The target was RecX, a regulatory protein from Thermotogales. Its site was a mostly helical surface with adjoining loops, mixing hydrophobic and charged side chains.

Target sequence: MRKRRQSKYELQSNRNNLDSFESHNEWEDEKGYQNSKQLNRSSKKRAKSDPLSVALRFIKFRARSQWEVENRLKKEGFSDEVINQTIEKLKESGFIDDEKFAYLYAYDSLVIHYKGPYRIRYELRQLHVDEYVIEDAIKKVLEEVDVQEIIEKLTKGLDEHKKREKLYRHGFGGDW

Starting minibinder, 66 residues: MDASEVLEILVDILTAFKSGSLKIRKIRFDYWLEFFENLVKMFPDDPEFREVFEELKEFIRRLRAQ

Computed backbone of the complex, before any changes:
Amino acid sequence: MRKRRQSKYELQSNRNNLDSFESHNEWEDEKGYQNSKQLNRSSKKRAKSDPLSVALRFIKFRARSQWEVENRLKKEGFSDEVINQTIEKLKESGFIDDEKFAYLYAYDSLVIHYKGPYRIRYELRQLHVDEYVIEDAIKKVLEEVDVQEIIEKLTKGLDEHKKREKLYRHGFGGDW
Amino acid sequence: MDASEVLEILVDILTAFKSGSLKIRKIRFDYWLEFFENLVKMFPDDPEFREVFEELKEFIRRLRAQ
């Protein structure tokens, strides 16, 4: 009788609070930049900022999903009506584009962080990107990137068992 | 949002790129070019915006040549 083994990685996944989305993508450079800016905030008078300014300052660090910008504006205290108007302006001006966002996110995830399609789908769903947009972005990236080269770098020096296990953990599944 | 605030955003980004405190990757070049261009379009008669955008374009051109 074969008992189901609970792996270290399954326990970490169950304990990582999946509602709190964090990633090892290039967004880490943003954290360093934001920390250096925080030292000057106490020297400025702060009135409630206009919603477009809040959004543009949020987007200047990296591309954002529409949902991320909406949440940032909600946290600042703007009404749903003001948020909706601001979002439409940002979309019309090209500052919000979930298709471009998903593509850039997927590319960085695969190329920089060695995350496979299953992991990329999960993360983009947590950012509330439409499923059609997610699949199109993954398709484009897989057509442009030598995935076998990435897999070779990720699994260098591993026997076949460890290679399959690592590919699964990184979201490539068993077919790579 | 006035021109001074928008220009501050552009200058902050360009300064961070030049100092290395914010990395710009090759996959992001077109994103940042479009981002600056869209902000410059909000104030088309201001030559300072065009100057900052030209500096970004030259910075990216040099990175592509490497």

The binder's first helix lay along target Arg57 and Lys60, while its second ran past target Phe95, Phe61, Leu104 and Tyr107. All structures and binding outcomes here were computed predictions, with nothing measured.

The first variant, with glutamate in place of Ile27, left predicted affinity about the same. Isoleucine, on the second helix, had rested against target Tyr103 and Tyr107, whereas glutamate only grazed Tyr107. The binder rearranged its N-terminal contacts, perhaps compensating. The starting design remained the parent.

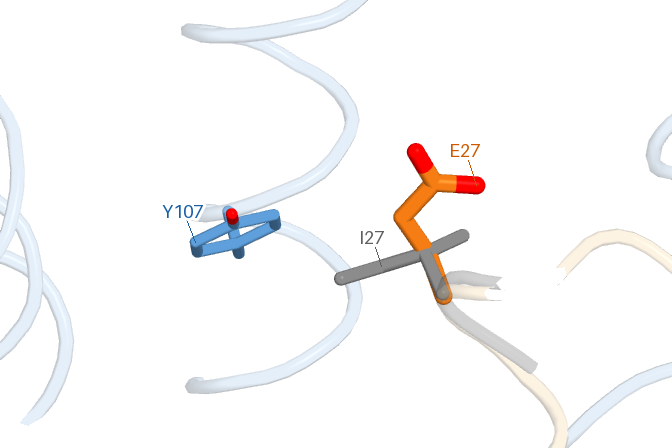
Glutamate in place of Ile27 near target Tyr107, with the old side chain gray, the new one orange and the target blue. In every panel, a dashed line is a polar contact in that particular model; only those that persist from model to model count as bonds in the text.

With glutamate in place of Phe35, predicted affinity fell sharply. This second-helix ring had nestled against target Ile59, Lys60 and Phe95, and the variant could not be placed reliably. Burying a carboxylate in that largely greasy patch was probably costly.

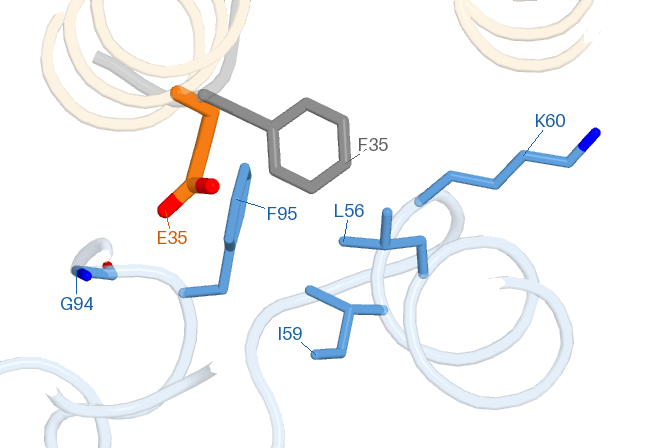
Glutamate in place of Phe35, with target Ile59, Lys60 and Phe95.

Phenylalanine in place of Ser21, together with tyrosine in place of Ile27, had a roughly neutral predicted effect. The loop serine had brushed target Asp29 and Tyr33, while phenylalanine found no lasting partner. Tyr27 stayed against target Tyr107 and traded Tyr103 for a hydrogen bond to Asp108, but binder Glu5 lost its hydrogen bond to target Ser53. Neither change was kept.

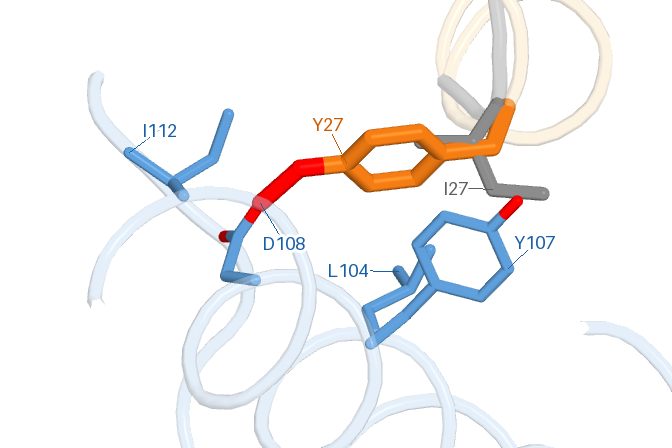
Tyrosine in place of Ile27, with target Tyr107 and Asp108.

A variant with tyrosine in place of both Glu5 and Lys23 was predicted to bind more weakly. Glu5, on the first helix, had made a salt bridge to target Arg57 and a hydrogen bond to Ser53, and the loop lysine had touched target Asp29. The new geometry was uncertain, and either change could have been responsible.

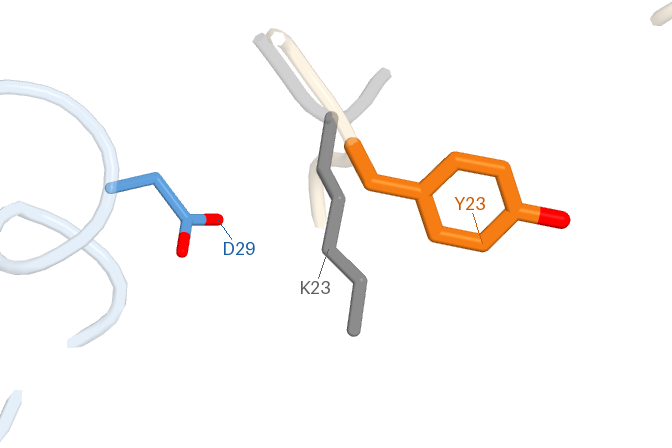
Tyrosine in place of Lys23, with target Asp29.

Glutamine in place of Tyr31 had a strongly negative predicted effect. This second-helix tyrosine had lain against target Ala63 and Leu104 and hydrogen-bonded to the backbone of Ile59. No trustworthy pose emerged, but glutamine presumably could not replace the ring's broad surface.

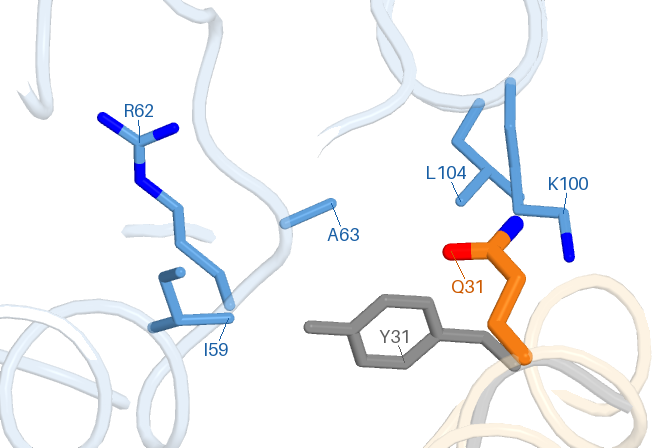
Glutamine in place of Tyr31, with target Ile59, Ala63 and Leu104.

Glutamate in place of Trp32 plus methionine in place of Phe35 gave far lower predicted affinity. Tryptophan had covered target Lys60 and Phe61, beside the phenylalanine's patch. With both rings gone, the binder's placement was unclear, and their contributions could not be separated.

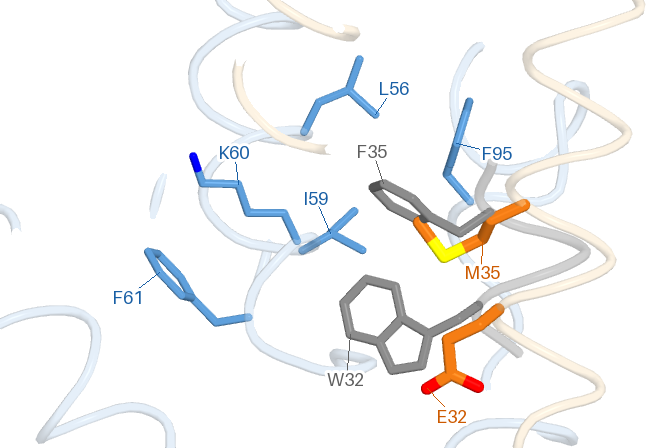
Glutamate in place of Trp32 and methionine in place of Phe35, with target Lys60, Phe61 and Phe95.

Arginine in place of Glu5 lowered predicted affinity. Glutamate had sat near the like-charged target Asp50, but reversing its charge may have turned attraction to target Arg57 into repulsion. The structure was too uncertain to confirm this.

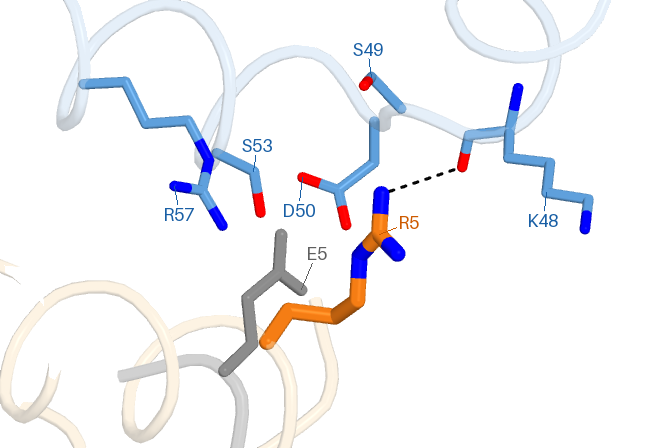
Arginine in place of Glu5, with target Asp50, Ser53 and Arg57.

With histidine in place of Arg28, the binder was predicted to bind much more tightly. Arginine, on the second helix, had touched target Trp27 and Leu104 and formed a salt bridge with Asp108. Histidine kept Leu104 and hydrogen-bonded to Asp108. The binder shifted, bringing Ile9 onto target Leu56 and Trp32 onto target Arg62, while giving up target Tyr33, Lys37 and the Ser53 hydrogen bond. The compact ring may have let both helices seat better. This variant became the parent.

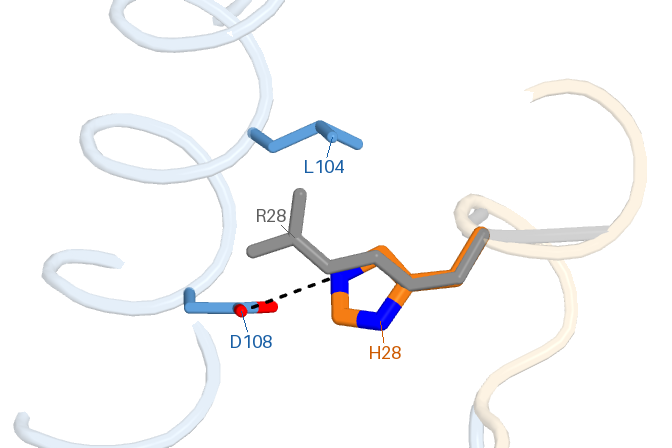
Histidine in place of Arg28, with target Leu104 and Asp108.

Leucine in place of Ile27 made predicted affinity fall steeply. In this parent, isoleucine had touched target Leu104 and Tyr107. Leucine kept only Tyr107, and binder Arg25 left target Ile112. These losses hardly explained so large a drop, especially as the earlier parent had tolerated glutamate and tyrosine here.

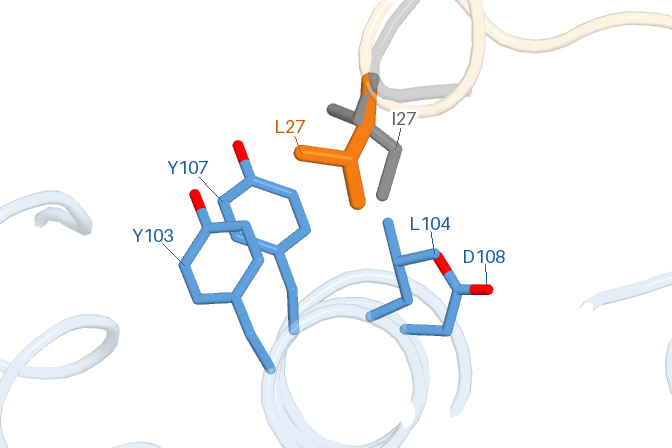
Leucine in place of Ile27, with target Leu104 and Tyr107.

Histidine in place of Phe29 with leucine in place of Phe35 gave much weaker predicted binding. Binder position 29, on the second helix, had no stable target contact either way. In a different pose, Leu35 met target Gly94 and Phe95 but lost Ile59 and Lys60, suggesting it could not span the patch. His29 might also have contributed.

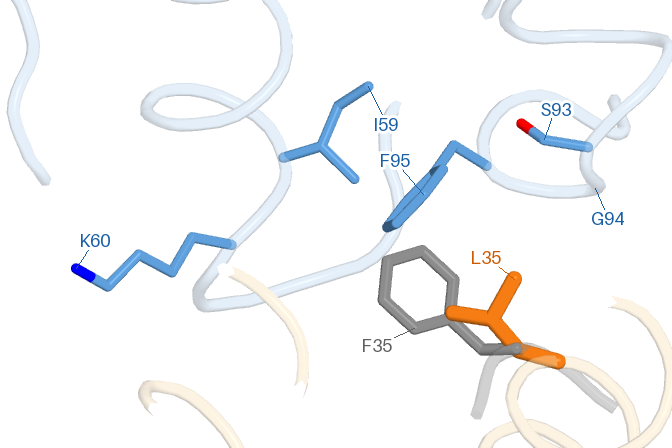
Leucine in place of Phe35, with target Ile59, Gly94 and Phe95.

With serine in place of Tyr31, predicted affinity was far lower. Serine was probably too short to reach target Ala63 and Leu104 as the ring had, and the binding mode was unresolved.

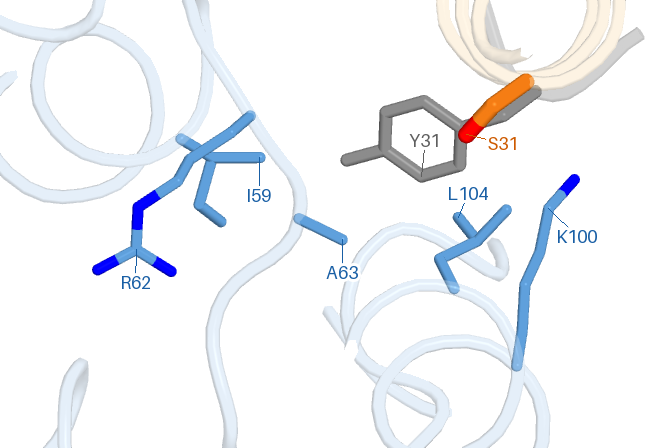
Serine in place of Tyr31, with target Ala63 and Leu104.

Methionine in place of Gly20 with isoleucine in place of Phe35 had a large negative predicted effect. The binder adopted another pose, with Ile35 against target Gly94 and Phe95 and away from Ile59 and Lys60. Position 20 never steadily engaged the target, although losing a loop glycine could also have mattered.

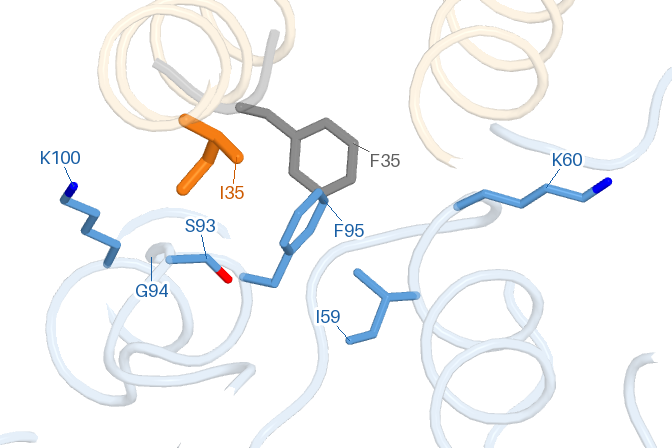
Isoleucine in place of Phe35, with target Ile59, Gly94 and Phe95.

Glutamate in place of the binder's Arg62 reduced predicted affinity. Neither side chain at this third-helix position held a target contact. The pose shifted and binder Met42 reached target Leu52, which did not explain the decline.

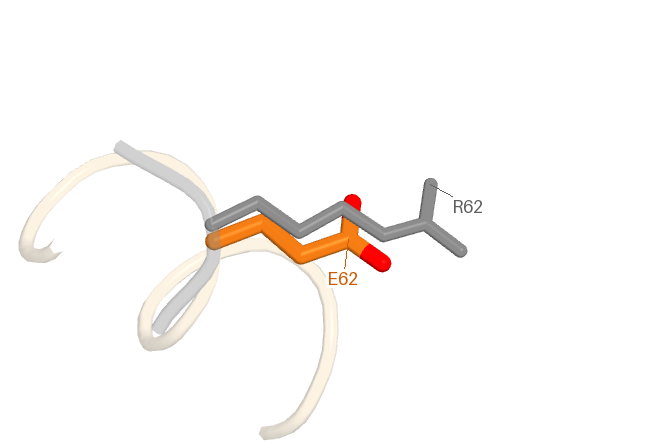
Glutamate in place of binder Arg62, with no target residue close enough to draw.

With phenylalanine in place of Glu34, the binder was predicted to bind far more weakly. A second-helix salt bridge to target Lys100 gave way to contact with target Gly94, apparently a poor substitute for paired charges.

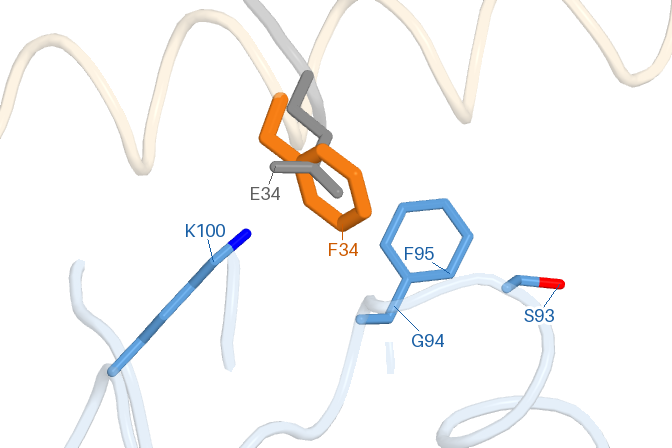
Phenylalanine in place of Glu34, with target Gly94 and Lys100.

Valine in place of both Ile13 and Ile27 raised predicted affinity. On the first helix, Val13 retained target Lys60 and added Phe61. Val27 retained target Tyr107 and exchanged Leu104 for Tyr103. Smaller, still beta-branched side chains may have allowed a closer fit, but neither change was tested alone. Both entered the new parent.

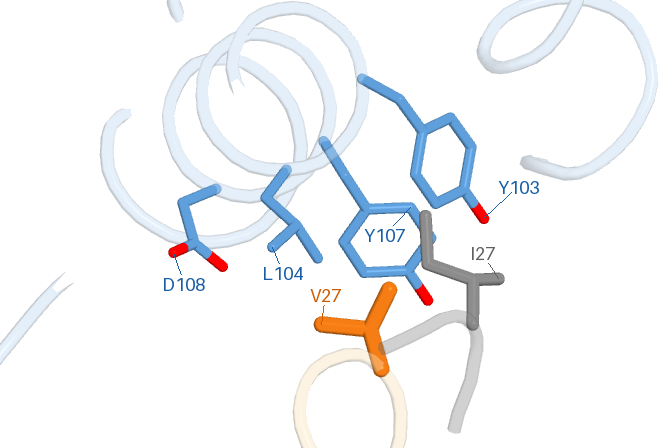
Valine in place of Ile27, with target Tyr103, Leu104 and Tyr107.

Phenylalanine in place of Tyr31 lowered predicted affinity. The ring kept target Ala63 and Leu104 and added target Arg62, but this parent's hydrogen bond to the Ala63 backbone disappeared. Binder Ile9 also left target Leu56, and binder Leu22 left target Phe61. The hydroxyl probably helped position the binder.

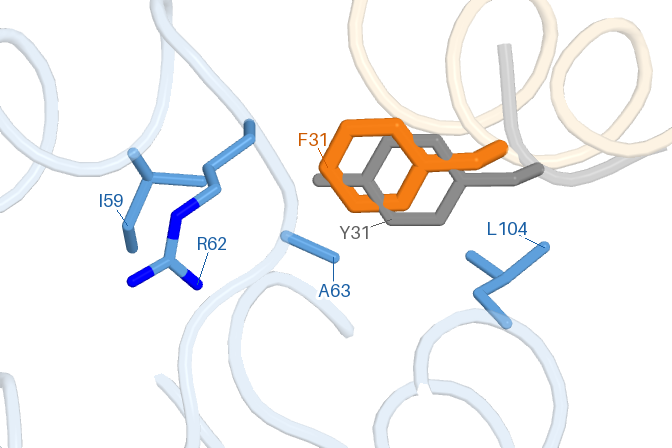
Phenylalanine in place of Tyr31, with target Arg62, Ala63 and Leu104.

The best design carried histidine in place of Arg28 and valine in place of both Ile13 and Ile27. Its interface was confidently modelled, and its predicted affinity was far higher than at the start.

Final sequence: MDASEVLEILVDVLTAFKSGSLKIRKVHFDYWLEFFENLVKMFPDDPEFREVFEELKEFIRRLRAQ

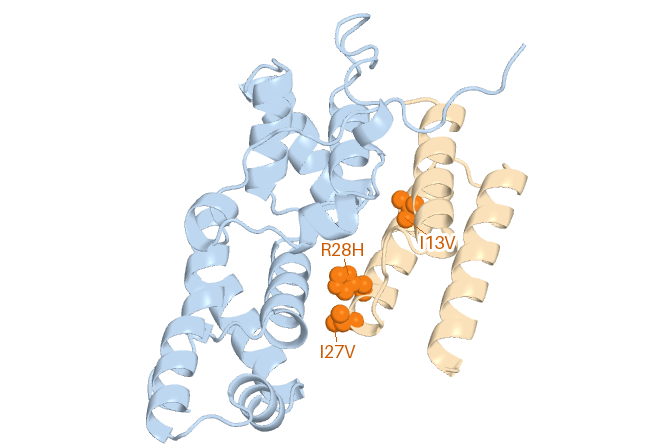
The final complex, with the target pale blue, the binder pale orange and the changed side chains as orange spheres.

Overall, the predictions favored an aromatic core on the binder's second helix: Tyr31, hydroxyl included, against target Ala63 and Leu104, Phe35 spanning target Ile59, Lys60 and Phe95, and probably Trp32 over target Phe61. Around it they favored a compact histidine at 28 facing target Asp108, glutamates at 5 and 34, and the paired small valines at 13 and 27. They disfavored non-aromatic replacements in the core, arginine at 5, leucine at 27, glutamate at binder position 62, and trading the salt bridge to target Lys100 for hydrophobic bulk.